# Reading the interface between a minibinder and a Streptomyces calcium-binding protein

The target was a calcium-binding protein from Streptomyces, or possibly one domain of it.

Target sequence: MSATDFVTLKMTHYFDLLDADGDGVLTEEDHILMGQRAAQEFNYATGSSQEQKLVDAYRSAWKKVQLPHADEEGKVRRDSFLTAIRGLFARPELFEEVSGELIDSVMSVADINGDGVIQPDEYAGFILAQSPKMSRTEIEESFLRLDRDGNGVIDKSELEQATVEYFTSSDPEAAGNWLYGRPPTAA

Its site was a largely helical, hydrophobic surface with some acidic residues and an adjoining loop. Against it sat an 89-residue minibinder, making contact mainly through helices 1 and 4.

Starting binder: LFFFIVFFIFSIARALKEVEDDEALERFVDELFRSSGIRPSRSQFDYLRSEFRDAIREYRAGGDDSERSRIRLARRVAHPFLREVYVNQ

The two are predicted to dock like this:
Amino acid sequence: MSATDFVTLKMTHYFDLLDADGDGVLTEEDHILMGQRAAQEFNYATGSSQEQKLVDAYRSAWKKVQLPHADEEGKVRRDSFLTAIRGLFARPELFEEVSGELIDSVMSVADINGDGVIQPDEYAGFILAQSPKMSRTEIEESFLRLDRDGNGVIDKSELEQATVEYFTSSDPEAAGNWLYGRPPTAA
Amino acid sequence: LFFFIVFFIFSIARALKEVEDDEALERFVDELFRSSGIRPSRSQFDYLRSEFRDAIREYRAGGDDSERSRIRLARRVAHPFLREVYVNQ
Repeated sequence: MSATDFVTLKMTHYFDLLDADGDGVLTEEDHILMGQRAAQEFNYATGSSQEQKLVDAYRSAWKKVQLPHADEEGKVRRDSFLTAIRGLFARPELFEEVSGELIDSVMSVADINGDGVIQPDEYAGFILAQSPKMSRTEIEESFLRLDRDGNGVIDKSELEQATVEYFTSSDPEAAGNWLYGRPPTAA
Repeated sequence: LFFFIVFFIFSIARALKEVEDDEALERFVDELFRSSGIRPSRSQFDYLRSEFRDAIREYRAGGDDSERSRIRLARRVAHPFLREVYVNQ
């Protein structure tokens, strides 16, 4: 299996987790719901400016990255999702705009100090906002696998590294492969 | 995707503060490619190393040690790497 194939498999698995109702498509409504659930995980009120910032960020990313690859019903299938991601990184101005909006939105919600890192429990809340199909038990099992030494503690830098490994590493032995549960066909 | 971009950029932004010399720069770039599973050509390696070196120089020369400055530079360094992962492979 080529390095690109394994990264693609992990991205495909991630798409399936985002697809909350399992119908094989992502929509603008999915992204609005992600923003609303993220606000709820941080106990922001319905209708608050913090909720609106999160919802706007998810909708903006959808419109700029995914919508051009949607079908006539406004639905993005798995293959189109990957094409959209490749399109994002092929255009530096789009990448800068989308990444800036995402960073500003996350920092305004997560109460980040210093260098803008997110605490592990806040990260779990964001995962559930995006992938309500994952239980907290599944997330705990993933954290246990990410902690190879068995300490029962994963700090924010380890979660950051795991995130990078999941989305970019072709190494089937990378601990980050377990970020969203058992890795897809890695071995 | 949403939090991957955020965490990836912050990892590089933190490295901008910590890399002190050319040896540390080379080690970071080498580790970045190794952890990503990318086997770069010499020219690809040299390009990313040059981009990161320029970002470090701009960060230090600017006198602006803010988080915003590091994130801006990290986004510029990150883009060629992510393009290699998702576009050129």

Every structure and binding outcome here was predicted by a model, and none was measured. Each design added mutations to the current lead, initially the starting binder, and was compared with it.

## The aromatic residues

The first design, with F3Y, F4I and Y86F, scored far below the starting binder. The model could not place it reliably. The binder's Phe3 had touched the target's Tyr123 and Phe126, while its Phe4 lay against the target's Thr163, Phe167 and Thr168. Y86F removed the hydroxyl that had hydrogen-bonded to the target's Phe167 backbone. Any of the three could have been responsible.

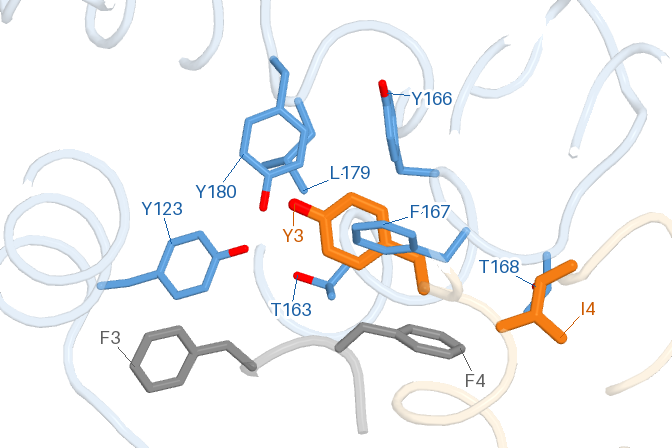
F3Y and F4I overlaid on the earlier pose near the target's Tyr123 and Phe167, with old side chains gray, new ones orange and target residues blue. In every panel, a dashed line is a polar contact in that particular model; the text follows the consensus of the predictions, so the two can differ.

With F4V, F10L and H79N, the binder was much less likely to bind, by the model, and its position was uncertain. The binder's Phe10 had covered the target's Ile103 and Met107. Its His79 had rested against the target's Pro92 and Phe95 and hydrogen-bonded to the Phe89 backbone. Each mutation removed a ring, probably leaving hydrophobic surface poorly covered.

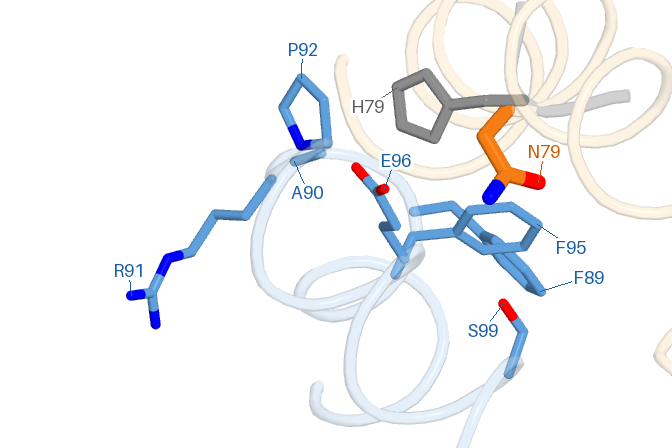
H79N overlaid on the earlier pose near the target's Phe89, Pro92 and Phe95.

## Polar contacts and helix 2

R14Q, E67T and Q89R together scored far below the current lead, with no dependable placement. The binder's Arg14 had formed a salt bridge with the target's Glu160, which neutral glutamine cannot do. The binder's Glu67 and Gln89 had hydrogen-bonded to the target's Gly116 backbone and Thr4, respectively, so several polar contacts were at stake.

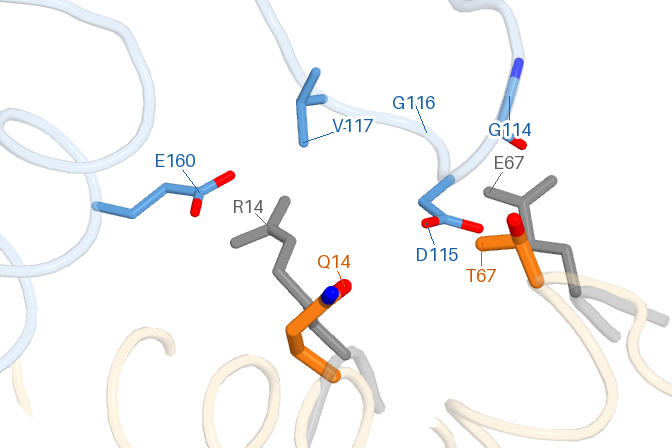
E67T and R14Q overlaid on the earlier pose near the target's Asp115, Gly116 and Glu160.

A design carrying R14K, S36Y and R75W scored below the lead. Lysine kept the positive charge but lost the bridge to the target's Glu160, perhaps lacking arginine's reach. The binder's Tyr36 gained contact with the target's Val164 and Glu165, and its Trp75 spread from the target's Ser99 and Ile103 onto Glu96 and Gly100. Those gains did not rescue the design, in which the binder's Phe3 and Phe7 also left the target's Ile118.

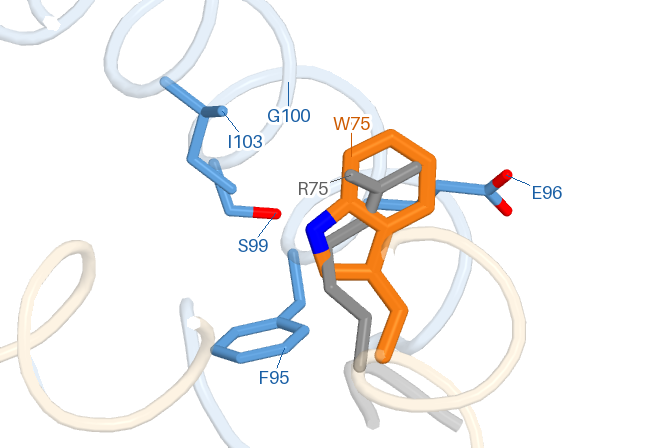
R75W beside the target's Glu96, Ser99, Gly100 and Ile103.

E31R, S36A and Q89N made the binder more likely to bind, by the model, and became part of the current lead. In helix 2, the binder's Ser36 had only grazed the target. Ala36 settled against the target's Thr168 and made backbone hydrogen bonds with Ser170, suggesting that a small side chain let the backbones approach. The binder's Asn89 kept a hydrogen bond with the target's Thr4, and position 31 had no lasting contact before or after. The binder's Phe3 also reached the target's Phe42.

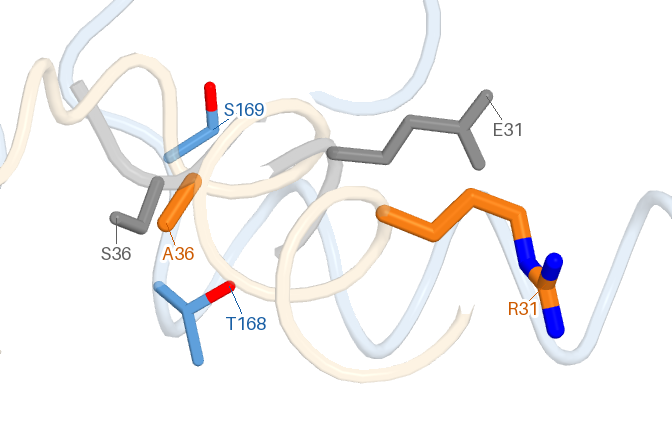
S36A and E31R, shown with the target's Thr168 and Ser169.

## The chain ends and their neighbors

Adding L1I and F81M gave a design that scored below the new lead. The binder's Ile1 retained leucine's contacts with the target's Tyr14, Ile85 and Phe167 and added Phe89. However, the binder's Met81 lost the contact its phenylalanine had made with the target's Thr168, and its Phe3 left the target's Phe42. These losses may have outweighed the gain.

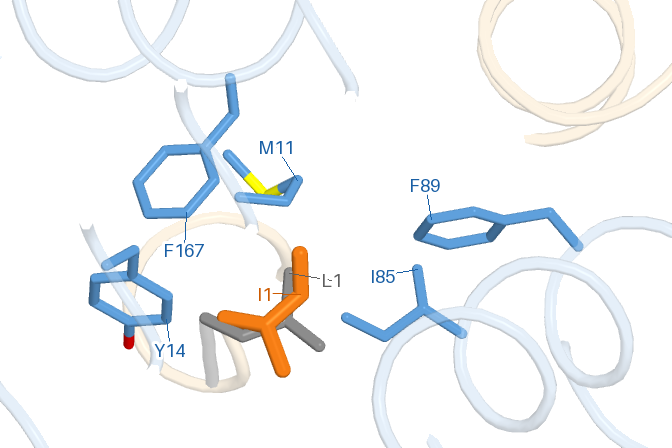
L1I among the target's Tyr14, Ile85, Phe89 and Phe167.

F7I, V87L and N89Q scored about level with the lead and were not kept. The binder's Ile7 gave up the target's Phe126 but stayed against Glu160 and Thr163. Its Leu87 traded the target's Phe89 for Arg86, and its Gln89 touched the target's Thr4 without asparagine's hydrogen bond. These positions seemed to allow some latitude.

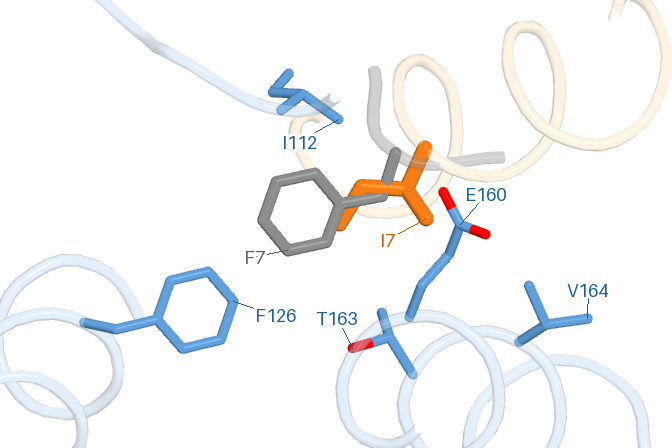
F7I near the target's Phe126, Glu160 and Thr163.

By the model, a binder with L1H, R14I and I38M was far less likely to bind. No reliable complex emerged. Histidine put a polar ring where the binder's Leu1 had met the target's Ile85 and Phe167, and isoleucine could not pair with the target's Glu160. The binder's loop residue Ile38 had only brushed the target's Ser170, making it a less obvious suspect.

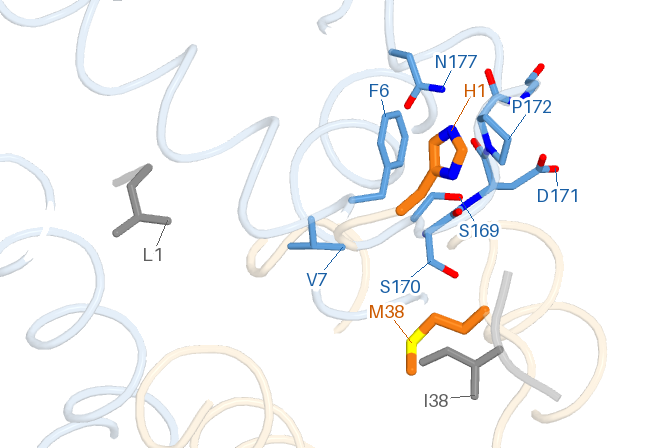
L1H and I38M overlaid on the earlier pose near the target's Val7, Ser169 and Ser170.

L1Q, I71M and Y86I also scored far below the lead, leaving the binding position unresolved. The binder's Tyr86 had nestled among the target's Val7, Met11, Ile85 and Phe89 while bonding to the Phe167 backbone, and isoleucine offered neither ring nor hydroxyl. Glutamine made the binder's first residue polar, while methionine replaced its Ile71, which had touched the target's Met107.

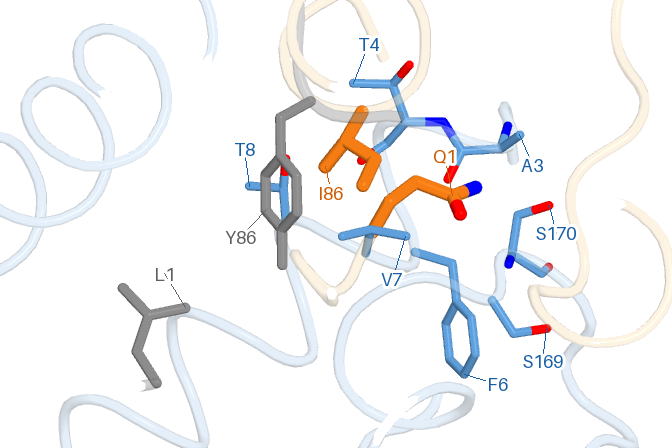
Y86I and L1Q overlaid on the earlier pose near the target's Val7 and Ser169.

The combination of R14E, I71K and N89K fell far below the lead and could not be placed with confidence. The binder's Glu14 would be expected to repel the target's Glu160. Its Lys71 put a charge where isoleucine had met the target's Met107, and its Lys89 replaced the asparagine bonded to the target's Thr4.

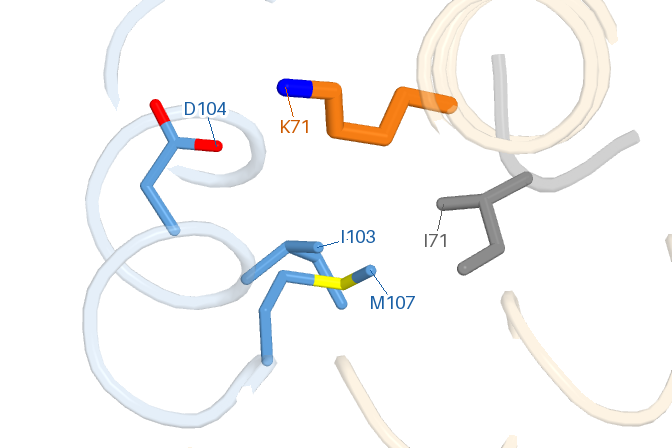
I71K overlaid on the earlier pose near the target's Ile103, Asp104 and Met107.

## Around the target's Val164 and Phe89

S11M and S35L scored above the current lead and were carried forward. The binder's Ser11 had hardly reached the target's Glu160, whereas Met11 lay against the target's Val164. The binder's Leu35 also met the target's Val164 and Glu165, while keeping serine's backbone hydrogen bond with Ser169. Covering that valine with larger nonpolar side chains probably helped, though neither mutation was tested alone.

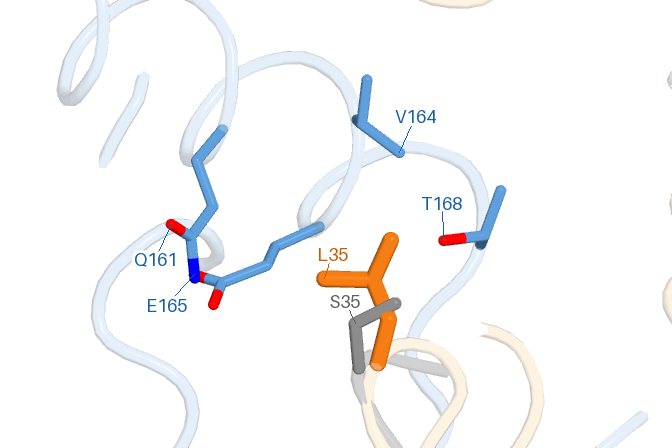
S35L beside the target's Gln161, Val164, Glu165 and Thr168.

With E67Q and V87L, the binder was about as likely to bind, by the model, and the lead stayed unchanged. By now the binder's position 67 only skimmed the target, with either side chain. Its Leu87 kept valine's contact with the target's Ala90 and added Arg86, without evident benefit.

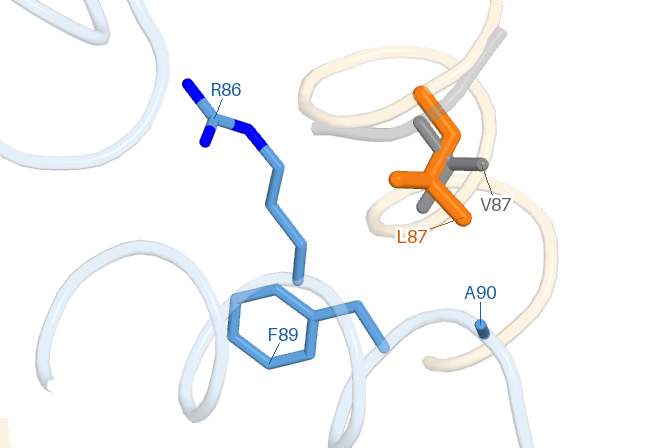
V87L next to the target's Arg86, Phe89 and Ala90.

F10M, R14L and Y86L scored far below the lead, and the model found no convincing arrangement. The binder lost the ring that had covered the target's Ile103, Met107 and Ile112, the charge facing Glu160, and the hydroxyl bonded to the Phe167 backbone. Hydrophobic character alone apparently could not replace all three.

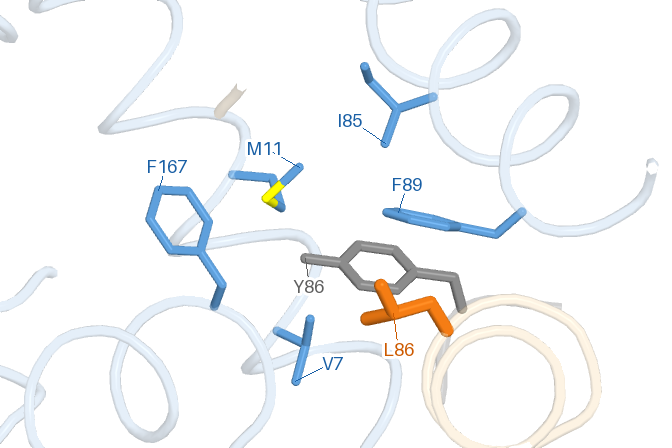
Y86L near the target's Val7, Met11, Ile85, Phe89 and Phe167.

## Along helix 1

A design with F7I, I9V and F52L was more likely to bind, by the model, and became the current lead. The binder's Ile7 again left the target's Phe126, its Val9 stayed on the target's Ile103, and position 52, in helix 3, remained out of steady contact. Elsewhere, the binder's Ile5, Leu35 and Arg75 gained the target's Phe89, Gln161 and Ile103, respectively. A small shift in fit is plausible, but the mutated residues' own contacts did not explain the improvement.

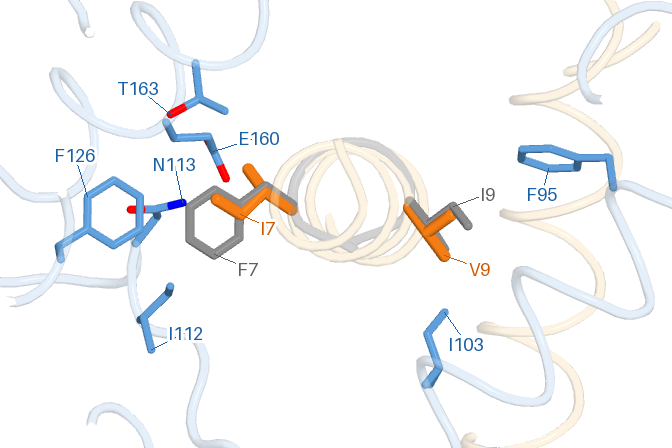
F7I and I9V, shown with the target's Ile103, Phe126, Glu160 and Thr163.

I5T, M11N and R83T put the binder far below this lead, with no trustworthy placement. The binder's Ile5 had rested on the target's Phe89, Phe95 and Ser99, and its Met11 on the target's Glu160 and Val164. Smaller, polar replacements probably suited those surfaces poorly. The binder's Arg83 had been marginal to the interface.

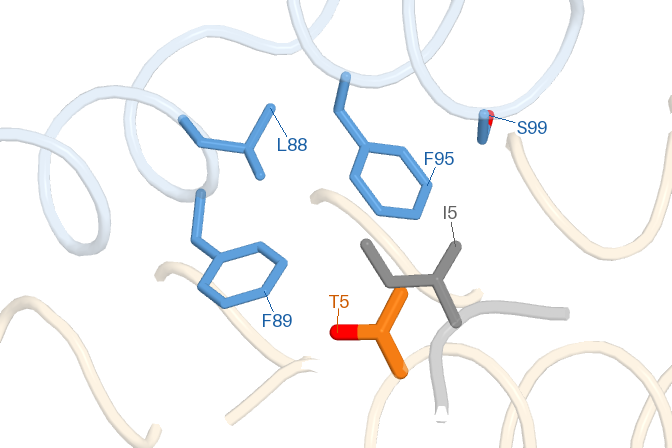
I5T overlaid on the earlier pose near the target's Phe89, Phe95 and Ser99.

L1F, F81I and R83K scored far below the lead. The binder's Phe1 kept leucine's contacts and added the target's Met11, its Ile81 lost a faint contact with the target's Thr168, and its Lys83 remained peripheral. Farther away, the binder's Ala36 lost its contact with the target's Thr168 and its backbone-to-backbone bond with Ser170. The mutations may have shifted the binder enough to loosen that end of helix 2.

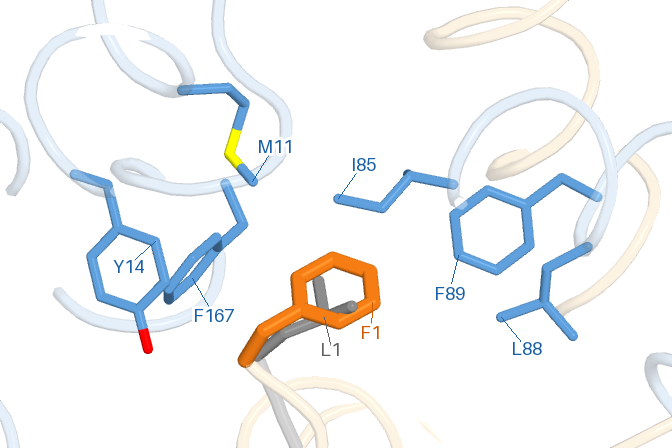
L1F among the target's Met11, Tyr14, Ile85, Phe89 and Phe167.

## What this target wants

The best design carried F7I, I9V, S11M, E31R, S35L, S36A, F52L and Q89N. It scored far above the starting binder, with a confidently predicted interface.

Final binder: LFFFIVIFVFMIARALKEVEDDEALERFVDRLFRLAGIRPSRSQFDYLRSELRDAIREYRAGGDDSERSRIRLARRVAHPFLREVYVNN

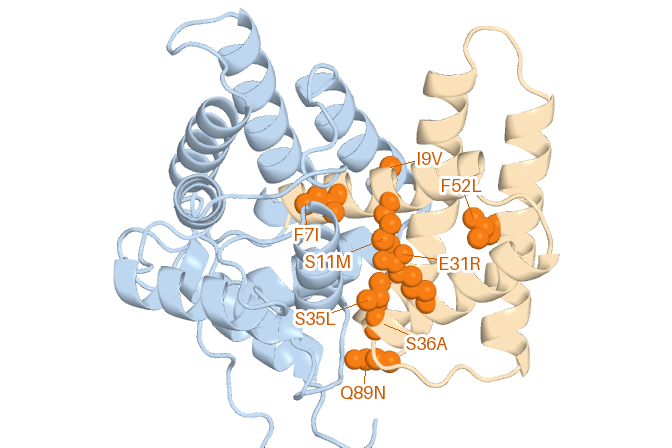
The final complex, with the target pale blue, the binder pale orange and side chains that differ from the start as orange spheres.

The predictions favored a hydrophobic first helix, including the binder's Leu1, Phe2, Phe3, Phe4, Ile5 and Phe10, against the target's nonpolar surface. They also favored the binder's Met11 and Leu35 over the target's Val164, and a small Ala36 beside the target's Ser170 loop. Binder positions 7, 9 and 87 accepted more than one nonpolar side chain.

The favored polar anchors were the binder's Arg14, paired with the target's Glu160, and its Tyr86, combining ring contacts with a bond to the target's Phe167 backbone. The binder's Arg75 and His79 secured helix 4 against the target's Glu96 and Phe95.

Every design that replaced the binder's Leu1, Arg14 or Tyr86 scored lower, although always with other mutations present. The predictions argued against disturbing those positions, putting polar side chains on the hydrophobic face, or adding bulk merely to gain contacts.